Recognition of an archaeal transcriptional regulator by a nanobody

The target is a transcriptional regulator from a Desulfurococcaceae archaeon, or possibly one domain of it. Its site is a mostly helical surface on which nonpolar side chains lie among charged ones.

Target sequence: MSSLSPLQCEKFTRELMPALRAALAITMVREYGLSVYRTAKLLDIAPAAVSNYLAERRSNKKLVRKLLEDKKYAIYVKEYSMKIIRNEIRVDEVMCFFCKLFYE

Starting nanobody (VHH), 117 residues: QVQLVESGGGLVQPGGSLRLSCAASRSFSSNYLLGWYRQAPGKERESVASHFPKGSTFYADSVKGRFTISRDNAKNTVYLQMNSLKPEDTAVYYCTTLDLDTGKQSWGQGTQVTVSS

The two are predicted to dock like this:
């Protein structure tokens, strides 16, 4: 695995991780039918954060839309949301995959 | 506790079809993810098909276009239609439910599918 530069690490943590959590949360609730509470538990975030993402608040709307609609990323958001729900992968492992996909 | 009973397995020639059924002891609520998994000898159990409460379905790449998951809520039954069967589809097939509110998973005992000439 290639190491991230200090700038890439900061950008990943600040920008991509919250947008990815929002995209996963939206998919889990709207596509797959999970409750806000269960979604929050799976993603290790507060239920209020899930509610805000569903209302399109407190998120980088442009990046979230890219993750949900750009074919390069949307396929993986749907796939990994499903795998998290099925307990096949943990959310932090998904973050590592997207870090590699986005910066490598 | 949901009890699951699979049926419909058997021996079939390559290119043939089988329809697996899974009867549940209680109604499939809007909170259940329904699924089929399989396990071949010496391999880990793998997901084959999933059916989410809102209707979304997922399939393993190896079965896309050949297998179809469906549900009949009146009969509390989930189906797996398996077409164009190949020798590599040989496995024990398991029906499963996952309670999306609690995360609890239930499994059937499995039904054998053997694809051989």
């Amino acid at each position: 695995m290639s190491s991230l530069s200090p700038l890439q690490c900061e950008k990943f943590t600040r920008e991509l991780m919250p947008a990815l959590r929002a995209a996963l949360a939206i998919t889990m609730v709207r596509e797959y039918g999970l409750s806000v509470y269960r979604t929050a538990k799976l993603l290790d975030i507060a239920p209020a954060a899930v509610s805000n993402y569903l209302a399109e608040r407190r998120s980088n709307k442009k990046l979230v839309r890219k993750l949900l609609e750009d074919k390069k990323y949307a396929i993986y958001v749907k796939e990994y949301s499903m795998k998290i729900i099925r307990n096949e992968i943990r959310v932090d492992e998904v973050m590592c995959f997207f870090c590699k996909l986005f910066y490598e | 506790q949901v009890q699951l009973v699979e049926s419909g397995g058997g021996l079939v020639q390559p290119g043939g079809s089988l329809r697996l059924s899974c009867a549940a002891s209680r109604s499939f609520s809007s909170n259940y993810l329904l699924g089929w998994y399989r396990q071949a000898p010496g391999k880990e159990r793998e997901s084959v098909a999933s059916h989410f409460p809102k209707g979304s379905t997922f399939y393993a790449d190896s079965v896309k276009g050949r297998f179809t998951i469906s549900r009949d809520n009146a009969k509390n039954t989930v189906y797996l239609q398996m077409n164009s069967l190949k020798p590599e589809d040989t496995a024990v097939y398991y029906c499963t439910t996952l309670d999306l509110d609690t995360g609890k998973q239930s499994w059937g005992q499995g039904t054998q599918v053997t694809v051989s000439s």

Numbering runs sequentially along each chain and follows no antibody scheme. All structures and binding changes described here are computational predictions, not observations.

In the starting complex, the binder's CDR2 loop lays Phe52 and Phe58 on a helical patch formed by target Tyr32, Lys78, Met82 and Ile85. Binder framework residue Ser47 and CDR2 residue Ser50 hydrogen-bond to target Arg86, and framework Tyr37 to target Glu88, in a loop. Each variant is made from and compared with the reference, the best design so far, which at first is the starting nanobody.

Variant 1. The interface after replacement of binder Phe58 to Val is predicted to be far less stable. In the reference, this CDR2 ring rests against target Tyr32, Lys78 and Met82. Valine is nonpolar but short and branched near the backbone, so it probably cannot cover the same surface. The variant has no reliably modelled position on the target, and its contacts are unknown.

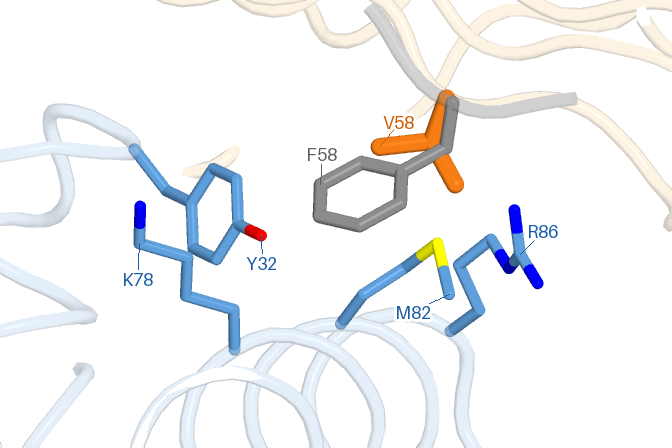
Binder Phe58 to Val, with the old side chain in gray, the new one in orange, and target Tyr32, Lys78, Met82 and Arg86 in blue. These views use one predicted model apiece and draw its polar contacts as dashes; the discussion ignores those that don't recur across predictions.

Variant 2. What binder Phe58 to Leu does to predicted binding is reduce it, though less severely than valine. Again the binder cannot be placed with confidence. Leucine reaches farther than valine and may preserve more of the ring's contact with the target, but nonpolar character alone seems a poor substitute for a broad aromatic face.

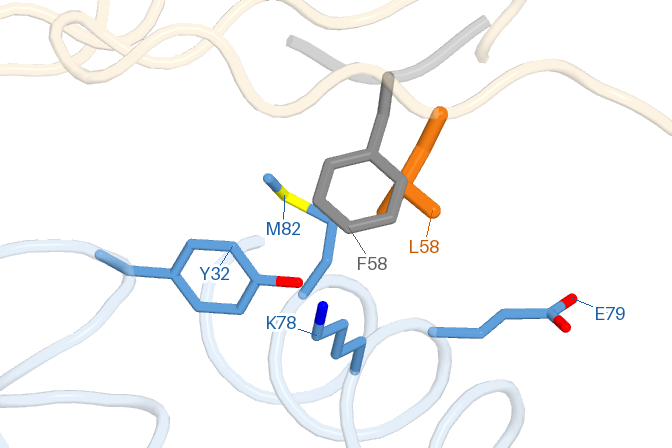
Binder Phe58 to Leu, beside target Tyr32, Lys78, Glu79 and Met82.

Variant 3. Relative to the reference, binder Phe52 to Asp together with Phe58 to Gln greatly weakens the modelled association. Phe52 ordinarily lies against target Tyr32, Met82 and Ile85, sharing the tyrosine and methionine with Phe58. No dependable complex emerges. Burying a carboxylate and an amide on this largely nonpolar patch probably costs them their hydration, although their separate effects are unresolved.

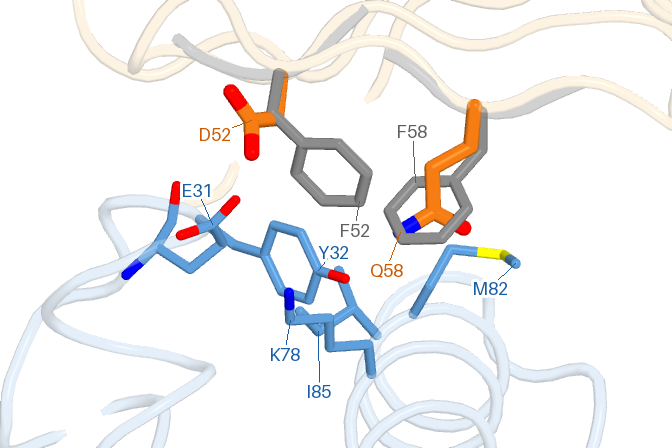
Binder Phe52 to Asp and Phe58 to Gln, overlaid on the reference pose with target Glu31, Tyr32, Lys78, Met82 and Ile85.

Variant 4. Binder Ser56 to His is compared with the reference, and its computed binding is judged far worse. This CDR2 serine hydrogen-bonds to target Glu31 and fits closely against both Glu31 and Tyr32. An imidazole can also form hydrogen bonds, but may be too bulky to do so in the space of a hydroxyl. The variant's geometry is too uncertain to confirm this.

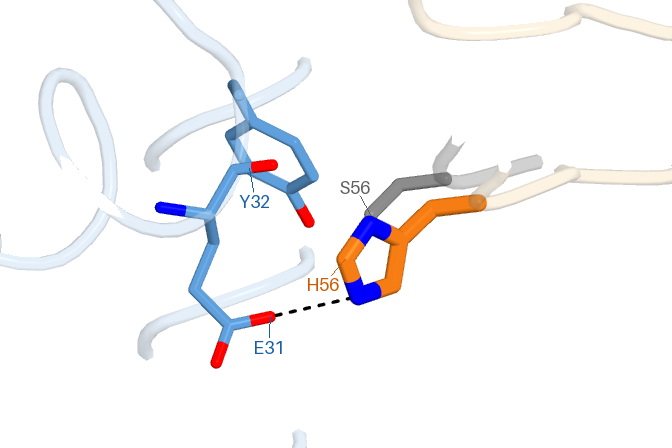
Binder Ser56 to His, beside target Glu31 and Tyr32.

Variant 5. After binder Phe52 to Trp and Asp101 to Gln, the interface is expected to be much less stable. The first replacement enlarges the ring seated on target Tyr32, Met82 and Ile85. The second removes a CDR3 charge that only grazes target Ser35 and Arg38. Crowding by the indole is plausible, but this variant gives no trustworthy pose and does not separate the two changes.

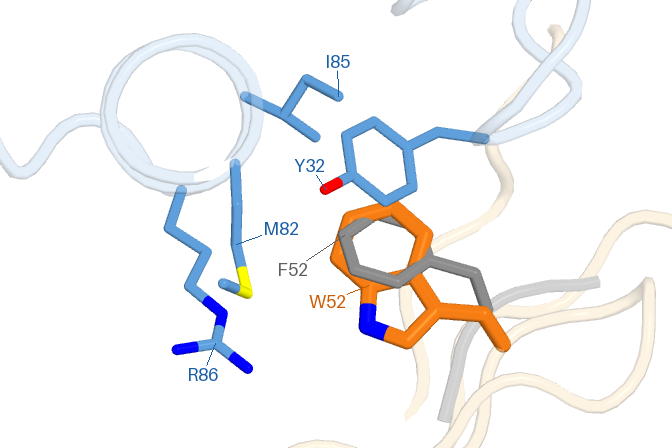
Binder Phe52 to Trp, with target Tyr32, Met82, Ile85 and Arg86.

Variant 6. The effect of binder Phe52 to Leu is to reduce predicted binding. Leucine still meets target Tyr32 and Met82 but no longer reaches Ile85. Nearby, binder Lys54 leaves target Gly33, and binder Ser56 loses its hydrogen bond to target Glu31 and its contact with target Tyr32. The phenyl ring thus appears both to cover the patch and to hold neighbouring CDR2 residues in place.

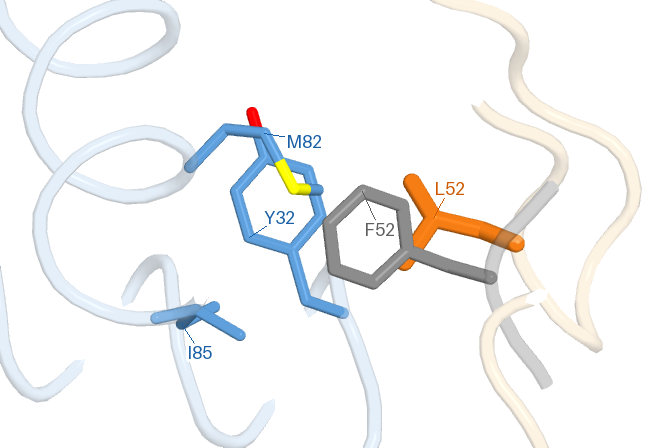
Binder Phe52 to Leu, with target Tyr32, Met82 and Ile85.

Variant 7. Binder Phe52 to Gly with Leu98 to Asp greatly weakens the computed association. In the reference, both Phe52 and the CDR3 leucine touch target Ile85. Glycine removes the ring altogether, while aspartate offers a charge to a hydrocarbon side chain. Loss of nonpolar contact is the likely cause, though the binder's placement is unresolved and neither replacement can be singled out.

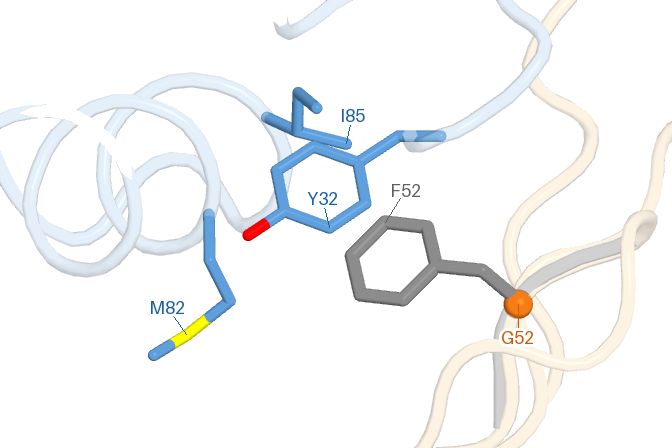
Binder Phe52 to Gly, overlaid on the reference pose with target Tyr32, Met82 and Ile85.

Variant 8. Binder Phe52 to Trp, now made alone, is judged far worse than the reference in predicted binding. No convincing pose is found, and tryptophan evidently suffices for a loss like that of variant 5. Since leucine also falls short, the surface of target Tyr32, Met82 and Ile85 seems to select for the size and shape of a phenyl ring.

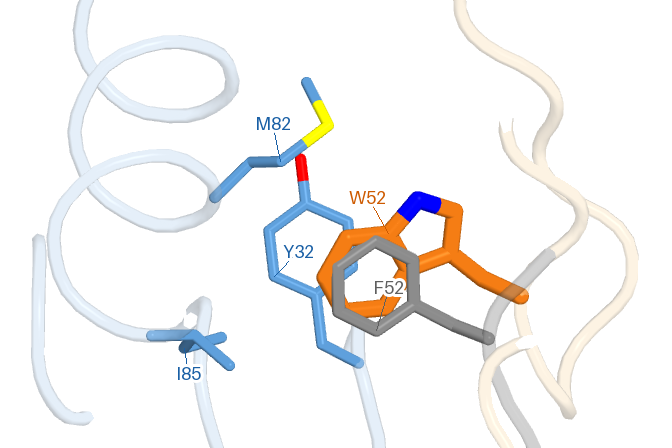
Binder Phe52 to Trp, beside target Tyr32, Met82 and Ile85.

Variant 9. The interface after binder Phe52 to Leu and Phe58 to Leu is predicted to be less stable. Leu52 keeps target Tyr32 and Met82 but gives up Ile85, while Leu58 keeps only Met82. Binder Ser56 again loses its hydrogen bond to target Glu31 and its contact with target Tyr32. The leucines apparently cover too little of the patch. The contacts do not explain why this pair yields a defined complex when Leu58 alone does not.

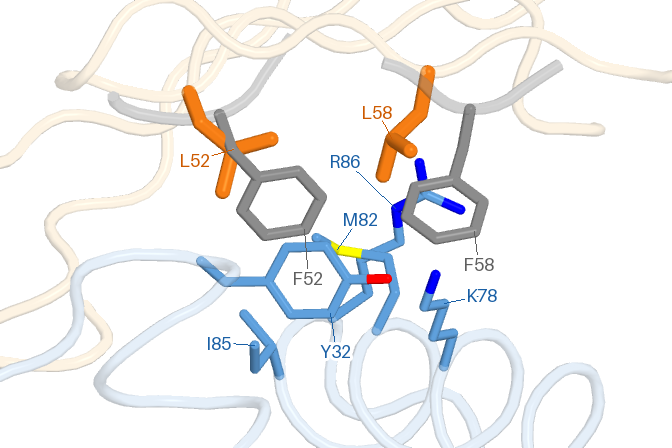
Binder Phe52 to Leu and Phe58 to Leu, with target Tyr32, Lys78, Met82, Ile85 and Arg86.

Variant 10. What binder Leu33 to Ile and Gly103 to Ser do to modelled binding is reduce it sharply. Leu33, in CDR1, leans on target Arg86, and Gly103, in CDR3, just brushes target Arg38. Isoleucine moves the branch point toward the backbone, and serine restricts backbone angles open to glycine. Either could disturb the fit, and there is no reliable structure to decide between them.

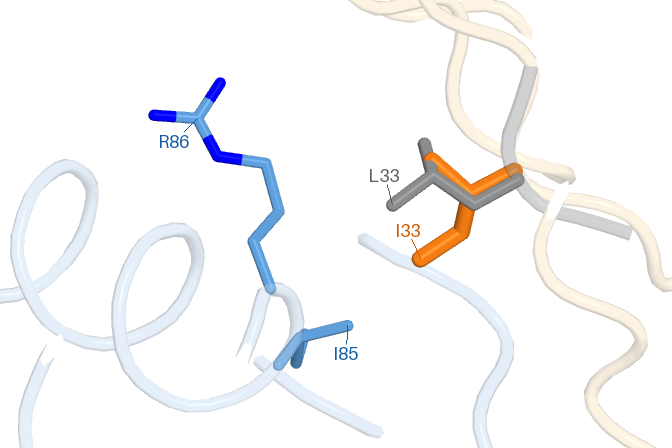
Binder Leu33 to Ile, overlaid on the reference pose with target Ile85 and Arg86.

Variant 11. Relative to the reference, binder Leu100 to Ile with Thr102 to Ser, both in CDR3, weakens the predicted association. Ile100 preserves the contact with target loop residue Leu34 and adds a backbone hydrogen bond to target Arg38, which binder residue 102 skims before and after. Binder Phe58 also gains contact with target Glu79. These contacts do not account for the loss.

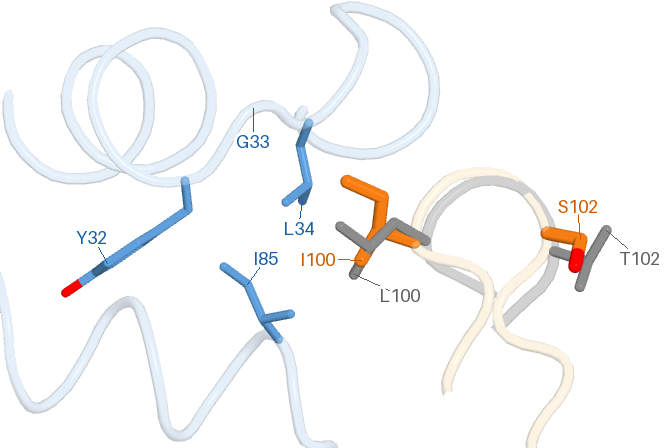
Binder Leu100 to Ile and Thr102 to Ser, with target Tyr32, Gly33, Leu34 and Ile85.

Variant 12. Binder Lys54 to Thr with Leu100 to Trp is set against the reference, and its computed binding is far worse. The original side chains lie on target Gly33 and Leu34, respectively. Threonine may be too short for the first contact, or tryptophan too large for the second, but the variant cannot be positioned with any assurance. The starting nanobody remains the reference.

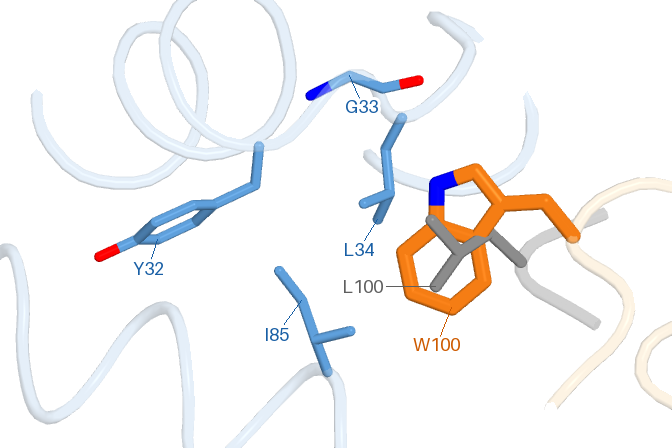
Binder Leu100 to Trp, overlaid on the reference pose with target Tyr32, Gly33, Leu34 and Ile85.

Variant 13. The interface after binder Thr57 to Ile and Asp101 to Tyr is predicted to be more stable. Where the aspartate hardly reaches target Ser35 and Arg38, the tyrosine settles against Ser35. Binder residue 57, in CDR2, makes no persistent target contact in either form. The larger ring may add useful surface, or isoleucine may act through loop conformation. Both replacements pass into the new reference.

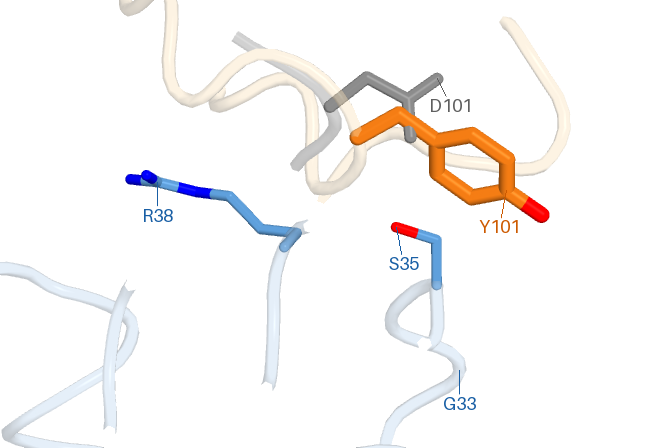
Binder Asp101 to Tyr, with target Gly33, Ser35 and Arg38.

Variant 14. The effect of binder Leu33 to Tyr is to improve predicted binding greatly. Leucine touches only target Arg86, whereas tyrosine spans Met82 and Arg86, and the binder shifts on the target. Binder Ser47 and Ser50 transfer their hydrogen bonds from target Arg86 to Glu79, binder Tyr37 comes to rest against target Glu88, and binder Phe52 leaves target Ile85. An aromatic face suits both methionine sulfur and an arginine side chain, so the gain probably reflects this pairing together with the new seating. The variant becomes the reference.

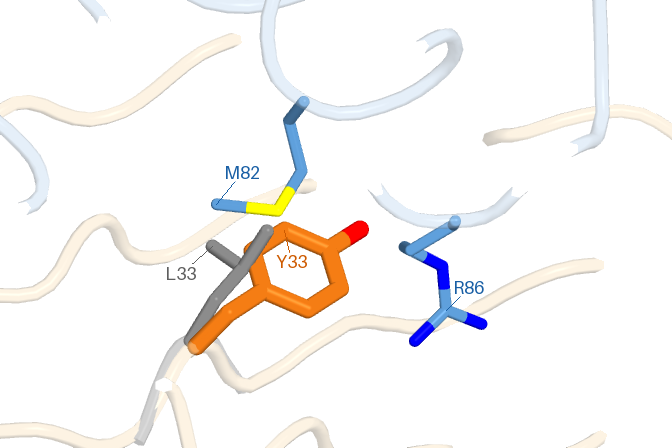
Binder Leu33 to Tyr, with the earlier binder overlaid on the variant's pose beside target Met82 and Arg86.

Variant 15. Binder Tyr32 to Ile, in CDR1, with Thr102 to Glu, in CDR3, strengthens the modelled association. Neither position holds a lasting contact with the target before or after. The adjacent binder Asn31, however, gains a hydrogen bond to the backbone of the target's own Tyr32. This suggests an indirect adjustment of the loops, which cannot be assigned to either replacement alone. Both are carried forward.

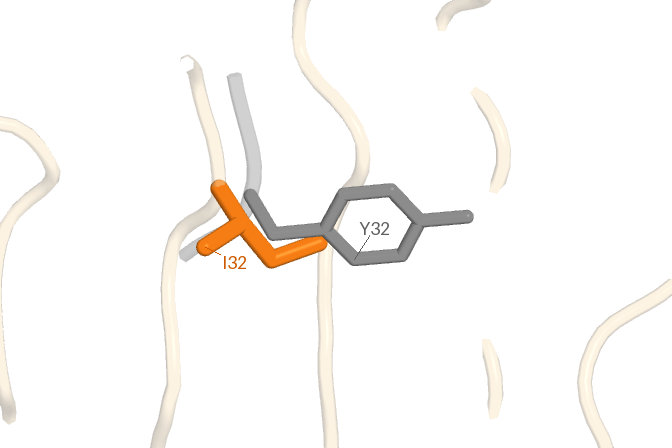
Binder Tyr32 to Ile, with no target residue near enough to be drawn.

Variant 16. Binder Gln105 to Arg is compared with the updated reference, and its predicted binding is judged far worse. The CDR3 glutamine lies along target Arg86 and hydrogen-bonds to it. Arginine exchanges an amide that can accept this bond for a positive group facing another positive group. Repulsion and added length are reasonable explanations, although no well-defined complex is obtained. Glutamine stays.

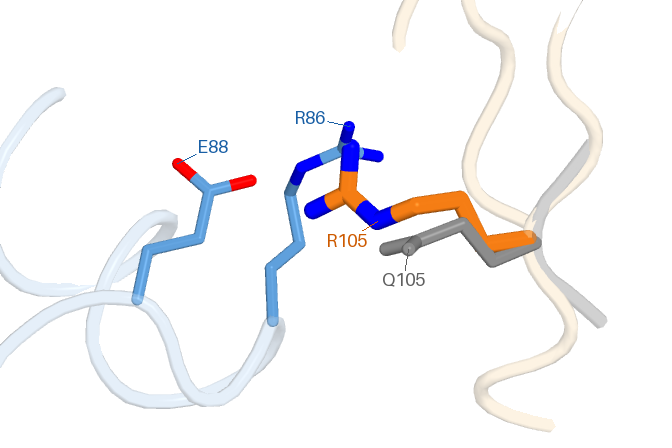
Binder Gln105 to Arg, overlaid on the reference pose with target Arg86 and Glu88.

Variant 17. The interface after binder Tyr101 to Asn is expected to be about as stable as before. In the current reference the tyrosine no longer has a sustained target contact, and asparagine makes none either. The ring seems dispensable in this pose, which leaves open what it contributes in variant 13, before the shift. The reference keeps Tyr101.

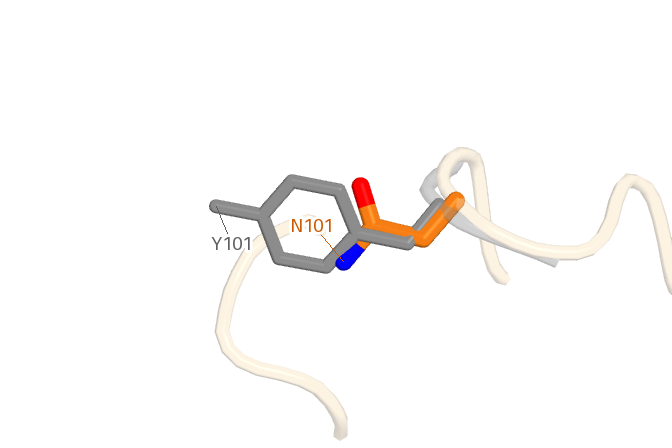
Binder Tyr101 to Asn, with no target residue close enough to appear.

Variant 18. What binder Phe58 to Leu does to computed binding in the present reference is reduce it greatly. The ring now lies on target Ile75, Tyr76 and Glu79, and without it the binder finds no clear position. The penalty exceeds that of the same replacement in variant 2, perhaps because a flat ring matters more against this isoleucine and tyrosine than against its former partners. Phe58 is retained.

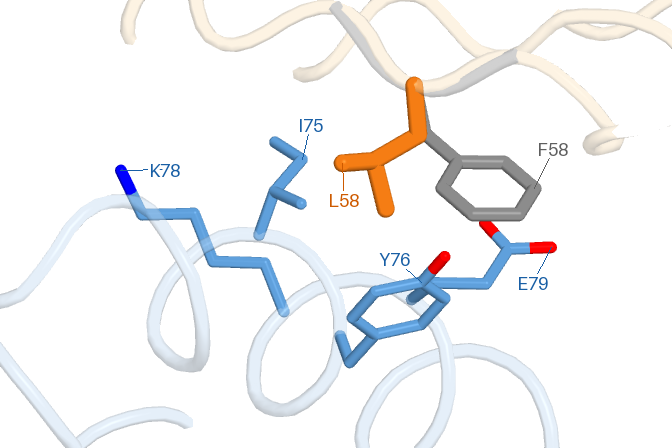
Binder Phe58 to Leu, overlaid on the reference pose with target Ile75, Tyr76, Lys78 and Glu79.

Variant 19. Relative to the reference, binder Asn31 to Ser with Phe52 to Val greatly weakens the predicted association. Asn31 bonds to the backbone of target Tyr32, while Phe52 now sits among target Tyr32, Ile75, Lys78 and Glu79. Both replacements shorten a contacting side chain, so the hydrogen bond, the ring's packing or both may be lost. The resulting pose is too doubtful to say which, and neither replacement is kept.

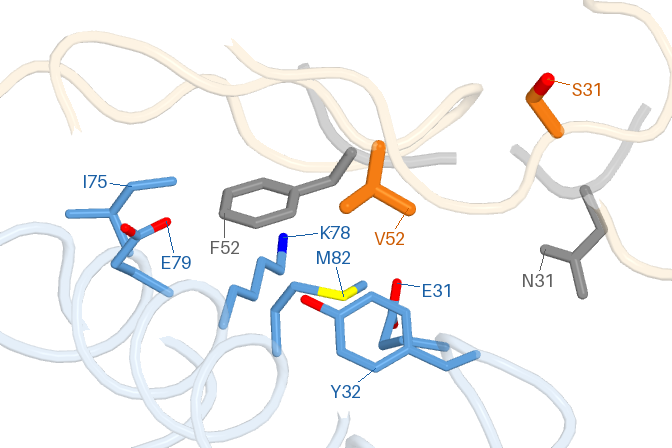
Binder Phe52 to Val and Asn31 to Ser, overlaid on the reference pose with target Glu31, Tyr32, Ile75, Lys78, Glu79 and Met82.

The best design overall is variant 15, which differs from the start by Tyr32 to Ile, Leu33 to Tyr, Thr57 to Ile, Asp101 to Tyr and Thr102 to Glu. It is predicted to bind far better than the starting nanobody, and its interface is modelled with confidence.

Final sequence: QVQLVESGGGLVQPGGSLRLSCAASRSFSSNIYLGWYRQAPGKERESVASHFPKGSIFYADSVKGRFTISRDNAKNTVYLQMNSLKPEDTAVYYCTTLDLYEGKQSWGQGTQVTVSS

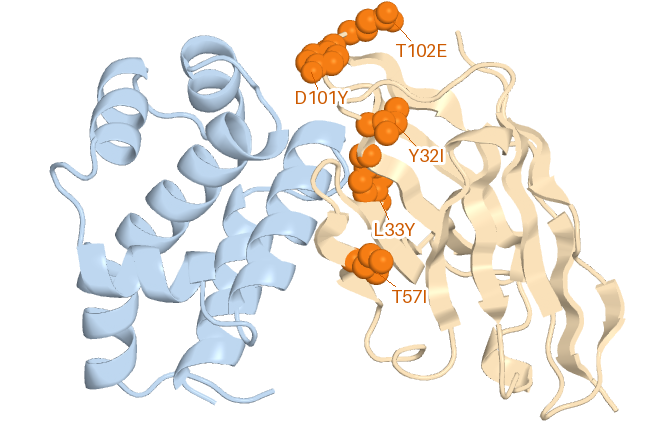
The whole final complex, with the target in pale blue, the binder in pale orange and the side chains that differ from the start as orange spheres.

Against this target, the predictions favor aromatic side chains laid on the helical surface. Binder Tyr33 covers target Met82 and Arg86, and is the one replacement that gives a large predicted gain by itself. Binder Phe52 fits among target Tyr32, Ile75, Lys78 and Glu79, and binder Phe58 against target Ile75, Tyr76 and Glu79. Phenylalanine is preferred to every alternative tried at these two positions. Binder Leu100 adds nonpolar contact with target Tyr32 and Met82, and binder Pro53 with that same tyrosine.

Around these rings, the favored design meets the target's charges mostly with neutral hydrogen-bonding groups. Binder Ser47 and Ser50 pair with target Glu79, binder Ser56 with target Lys78, binder Tyr37 with target Glu88, and binder Thr96 and Gln105 with target Arg86. Binder Asn31 and Lys54 bond to the target backbone, and binder Asp61 to target Tyr76. Of these polar binder positions, only 56 and 105 are tested singly. Binder position 101 accepts tyrosine or asparagine about equally in the final pose.

The predictions argue against smaller or polar side chains at binder positions 52 and 58, against tryptophan at 52 and histidine at 56 (both tried only in the starting design), and against arginine at 105, opposite target Arg86.